# Interface mutations in a minibinder against a Streptomycetaceae antitoxin

The binder covers a mostly helical surface of a Streptomycetaceae antitoxin, where alanines and larger nonpolar side chains lie among polar and charged residues and a connecting loop. The starting design has 82 residues and meets this surface with its second, third and fourth helices.

Target sequence: MRVPEIVTVSDARSGLSRILAELAEAGPEAEPVLIGAHRKAQGVLLSIEAYESLTGRATRREAVESATGSLAAEGLRPTAASDQDAEAFVRGSLSAEEMVDRALARHHPKTRREAG

Starting binder sequence: MEELLKEIEEIEKEYEGSEDPLIKILIRILKRMIKTSGNLTAMLITVLIGADLIDNPELIEKLKKAVMKFMKKEEAKAAKNN

All structures and effects described here are computational predictions, and none has been confirmed by experiment. Each candidate is made from and compared with the working design, the best so far, and its mutations are kept only where stated. Mutated positions always belong to the binder.

(1) With T to R at position 46 and E to D at position 61, the candidate is expected to be a weaker binder. On helix 3, R46 adds hydrogen bonds to target S66 and S70, but nearby T41 loses target A63. On helix 4, the shorter D61 scarcely reaches target L104. The lost packing may outweigh the new bonds.

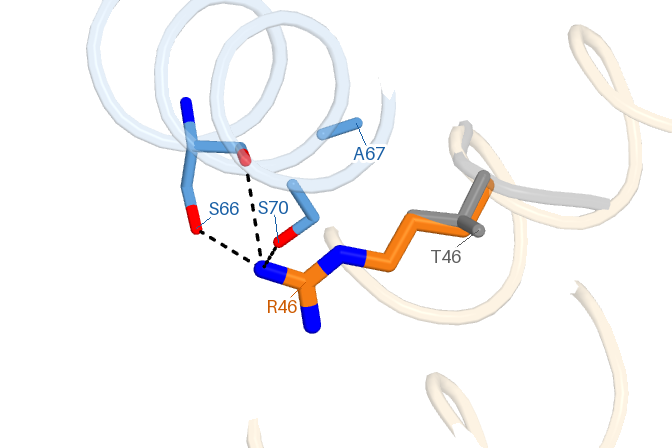
T to R at position 46 is shown with target S66, A67 and S70, with the old side chain gray, the new one orange and target residues blue. Here and below, any dashes link polar atoms that lie close in one sampled model; only those that persist from model to model count as bonds in the text.

(2) Combining A to Y at position 42 with I to L at position 45 is expected to reduce affinity sharply. Both original helix 3 residues rest on target A63, and I45 also meets target V64, A67 and F89. The candidate cannot be placed reliably, so crowding by the tyrosine is only a possibility.

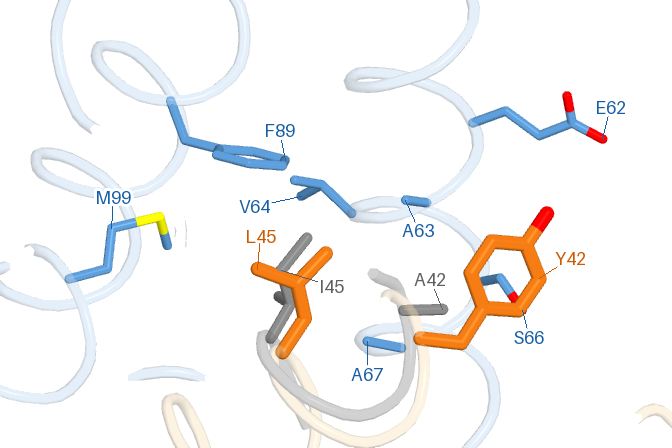
A to Y at position 42 and I to L at position 45 appear with target A63, V64, A67 and F89.

(3) L to S at position 22 and I to F at position 45 are expected to give a weaker binder. Serine gives up helix 2's contact with target L76, while F45 trades target A63 and F89 for A86 and M99. Either change in nonpolar packing could be responsible.

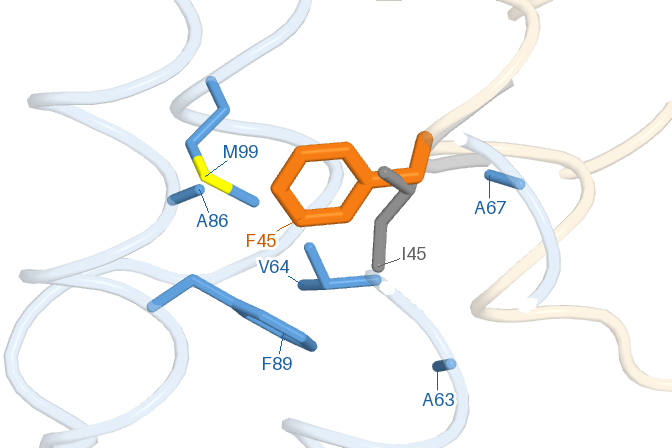
I to F at position 45 is shown with target A63, A86, F89 and M99.

(4) R to K at position 32, paired with A to F at position 42, is expected to reduce affinity. Originally, R32 forms a salt bridge with target E74 and A42 sits against target A63; the new arrangement is uncertain. Both candidates with a ring at position 42 fare poorly, suggesting limited room there.

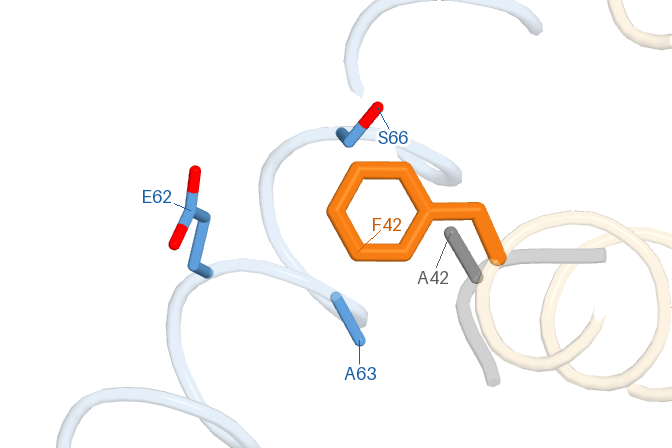
A to F at position 42 appears with target E62, A63 and S66.

(5) R to N at position 32 leaves predicted affinity about the same. Asparagine drops the salt bridge from helix 2 to target E74. The bridge seems dispensable, perhaps because binder R28 pairs with the same glutamate.

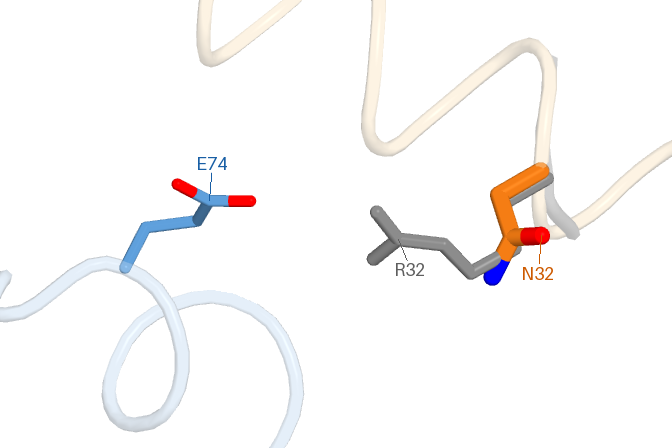
R to N at position 32 is shown with target E74.

(6) For R to Y at position 28 with M to L at position 33, little change in affinity is expected. Y28 lies against target E74 in place of a salt bridge, and L33 leaves target A67 to graze S66 and S70. This part of helix 2 appears tolerant.

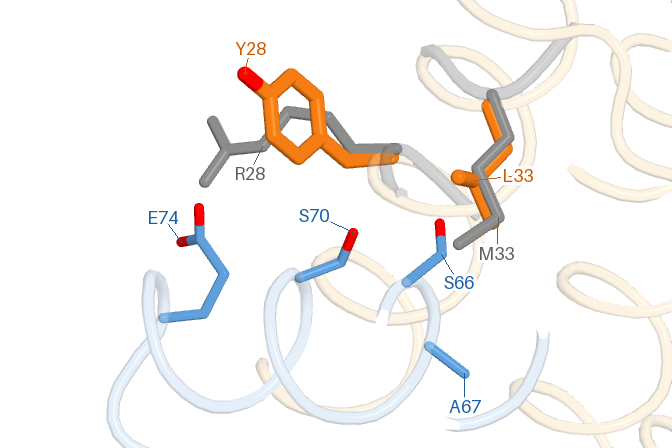
R to Y at position 28 and M to L at position 33 appear with target S66, A67, S70 and E74.

(7) With I to Y at position 49, the candidate is expected to be a stronger binder. On helix 3, tyrosine keeps isoleucine's contacts with target L71 and P78, adds A67, T68 and S82, and hydrogen-bonds to T68. The ring probably fills this site better, although binder L53 loses target L76. This becomes the working design.

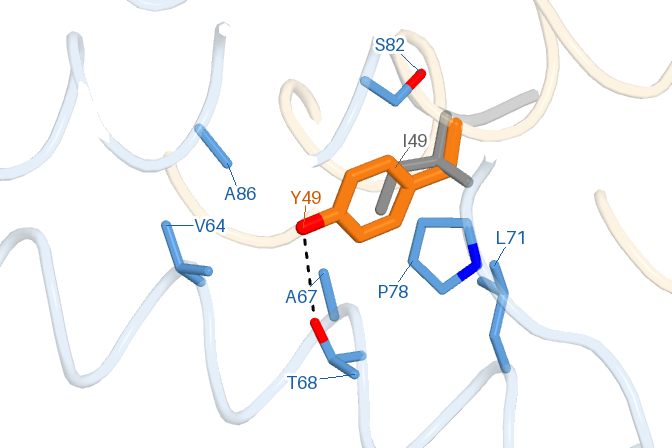
I to Y at position 49 is shown with target A67, T68, L71, P78 and S82.

(8) V to M at position 47 and D to I at position 52 are expected to make a much weaker binder. Position 47 only skims target V100 either way. D52, however, hydrogen-bonds to target T79, S82 and H107 and forms a salt bridge with target R106, none of which isoleucine can do. Losing this network is the likely cause, though binder Y49 also parts from target T68.

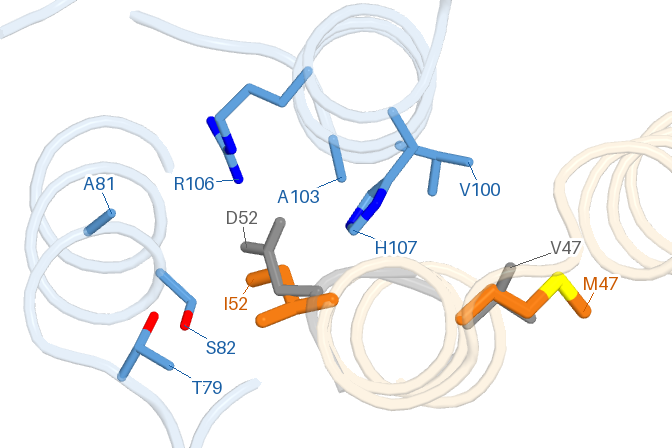
V to M at position 47 and D to I at position 52 appear with target T79, S82, V100, R106 and H107.

(9) L to A at position 48 and E to R at position 61 are expected to enhance affinity greatly. A48 retains leucine's contacts with target M99 and V100, while R61 has less contact with target L104 than glutamate had. Binder L44 gains target E97, and binder A51 gains target A103. The smaller residue may let helix 3 settle closer, but neither mutation is tested alone. Both enter the working design.

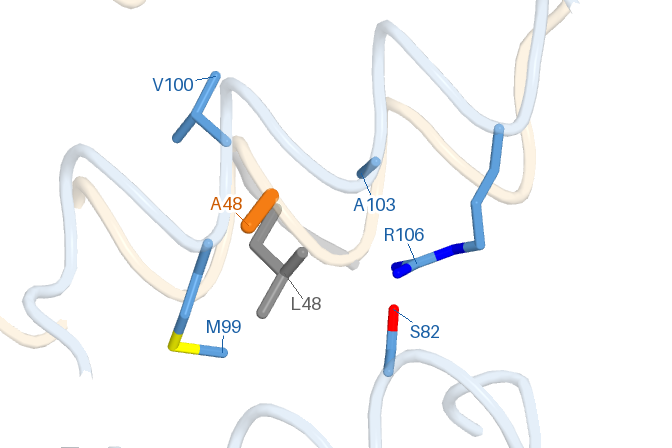
L to A at position 48 is shown with target M99, V100 and A103.

(10) M to Q at position 33 with V to L at position 47 is expected to leave affinity essentially unchanged. Their respective contacts with target A67 and V100 become marginal, and binder L44 loses target E97. These contacts apparently contribute little.

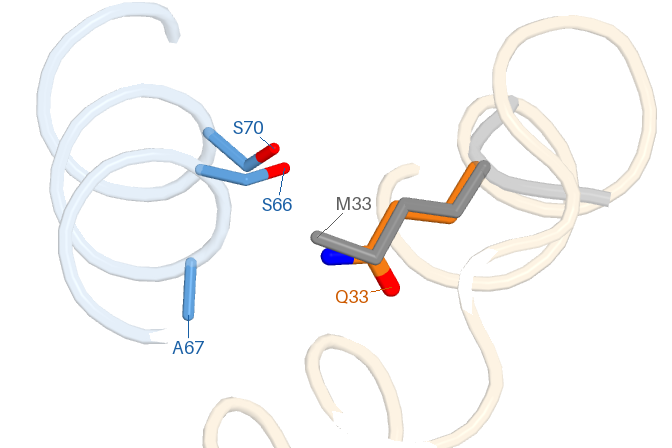
M to Q at position 33 appears with target S66, A67 and S70.

(11) L to M at position 53 gives a binder of similar predicted strength. At the end of helix 3, leucine brushes target R77 and T79, whereas methionine settles against target L71 and P78. The contacts do not explain why this extra packing brings no gain.

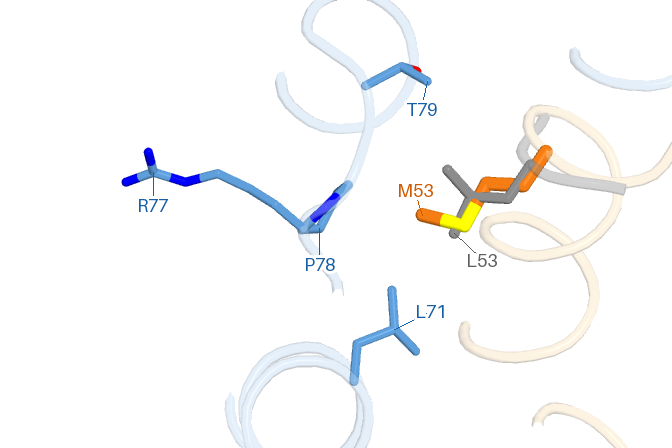
L to M at position 53 is shown with target L71, R77, P78 and T79.

(12) After M to Q at position 33 and A to V at position 66, expected affinity holds steady. Glutamine again loosens the contact with target A67, and position 66, on helix 4, has no lasting target contact with either side chain.

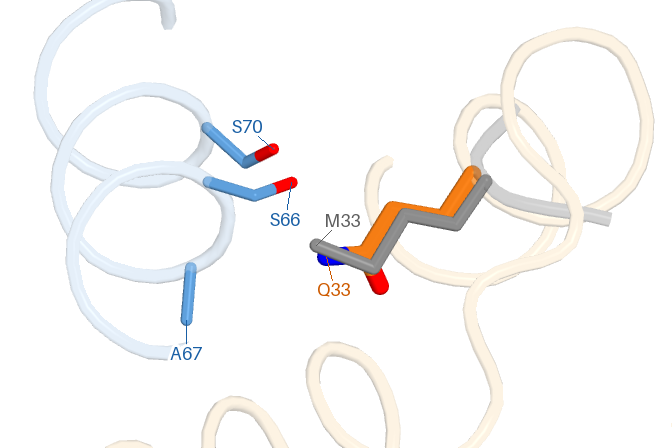
M to Q at position 33 is drawn beside target S66, A67 and S70.

(13) D to L at position 55 and K to E at position 64 are expected to have little effect on affinity. In the binder's loop, L55 still touches target H107 but loses the hydrogen bonds to it. E64 forfeits salt bridges to target E97 and D101 and puts a like charge near D101. A new bridge from binder R61 to target D101 may compensate.

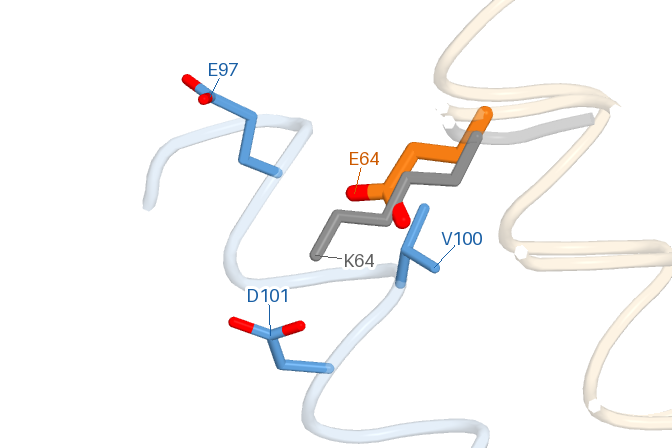
K to E at position 64 appears with target E97, V100 and D101.

(14) With R to K at position 32 and Y to F at position 49, a comparable binder is expected. K32 lets go of target E74. F49 lacks the hydrogen bond to target T68 but keeps the ring's packing and adds target A86, suggesting that the ring matters more than the hydroxyl.

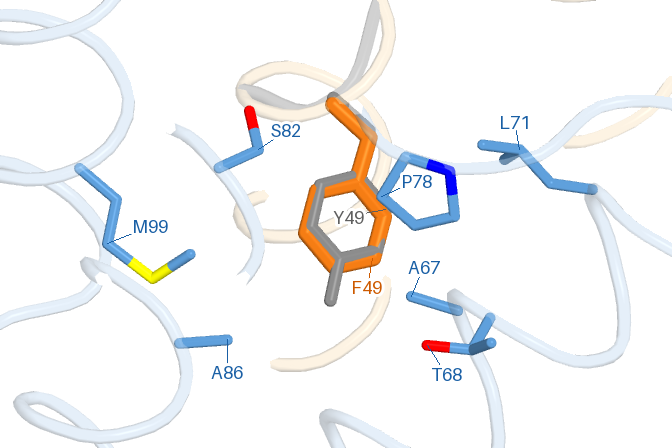
Y to F at position 49 is shown with target T68, L71, P78 and A86.

(15) E to K at position 10 together with Y to W at position 49 is expected to reduce affinity. Position 10, on helix 1, has no stable target contact before or after. W49 loses target A67 and T68 and reaches A86 and M99 instead, so the larger ring may fit the site less well.

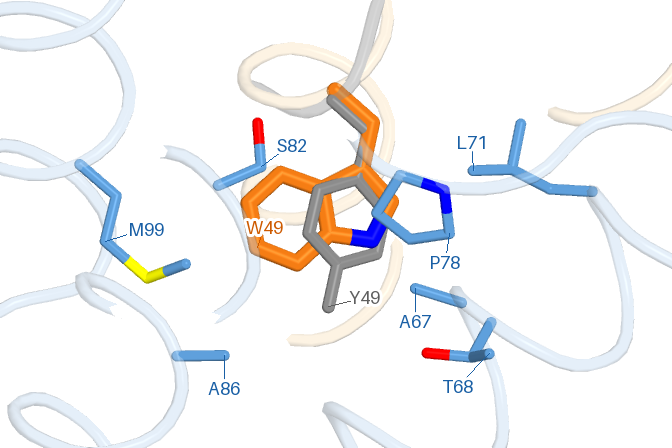
Y to W at position 49 appears with target A67, T68, A86 and M99.

(16) R to W at position 28 makes no appreciable difference to predicted affinity. Tryptophan lies against target E74 and hydrogen-bonds to it, which may stand in for arginine's salt bridge.

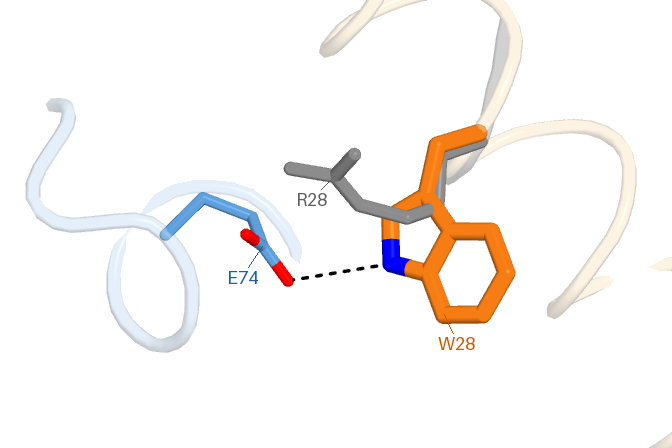
R to W at position 28 is shown with target E74.

(17) Y to F at position 49 and M to K at position 68 are expected to yield an about equally strong binder. F49 again preserves the ring's packing without the bond to target T68. On helix 4, K68 keeps methionine's contact with target E97 and adds a salt bridge, with no evident net benefit.

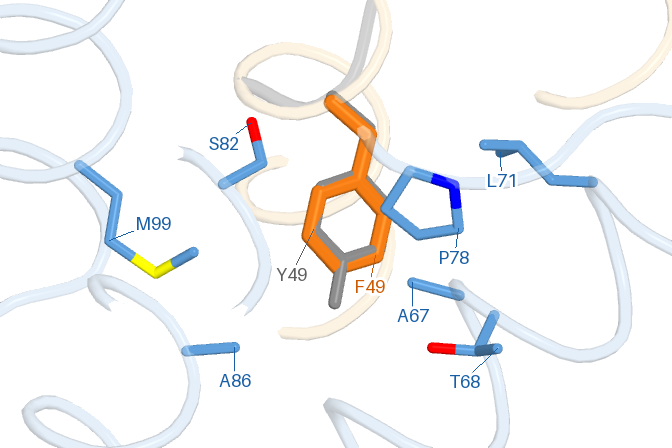
Y to F at position 49 appears with target A67, T68, L71 and S82.

(18) With R to H at position 32 and R to P at position 61, expected affinity stays about level. H32 loses the bridge to target E74, while P61 rests on target L104, which arginine only grazed. Proline is perhaps tolerated because it lies near the start of helix 4.

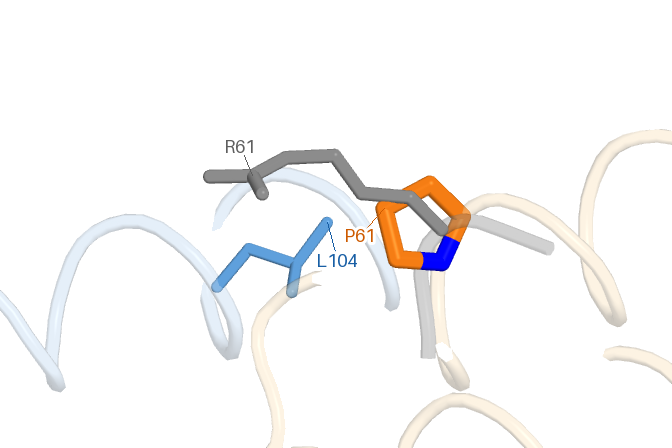
R to P at position 61 is shown with target L104.

The best design overall is candidate 9, which is expected to be a much stronger binder than the start. It carries L to A at position 48, I to Y at position 49 and E to R at position 61.

Final binder sequence: MEELLKEIEEIEKEYEGSEDPLIKILIRILKRMIKTSGNLTAMLITVAYGADLIDNPELIRKLKKAVMKFMKKEEAKAAKNN

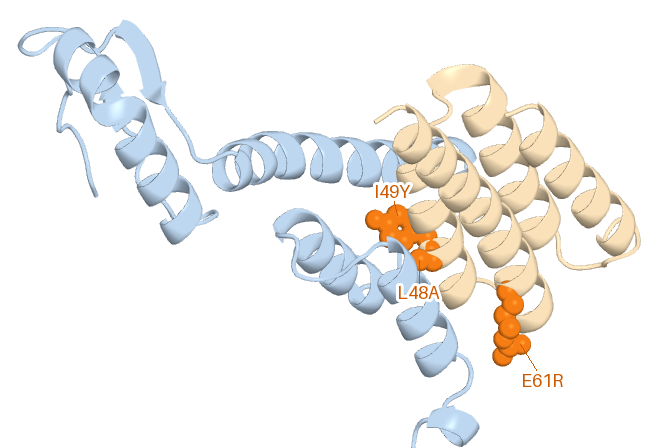
The final complex is shown with the target pale blue, the binder pale orange and the side chains that differ from the start as orange spheres.

The predictions favor an interface carried by binder helix 3. Position 49 suits tyrosine or phenylalanine against target A67, T68, L71, P78 and S82. Position 52 appears to need a polar, negatively charged side chain such as aspartate for target T79, S82 and R106. Alanine is probably preferred at position 48, since R61, introduced alongside it, seems replaceable. Binder positions 28, 32 and 33 accept varied side chains, and individual salt bridges from helices 2 and 4 appear to matter little. On the evidence of paired mutations, the predictions favor keeping binder L22, A42, I45 and T46, and avoiding aromatic rings at position 42, tryptophan at 49 and a nonpolar residue at 52.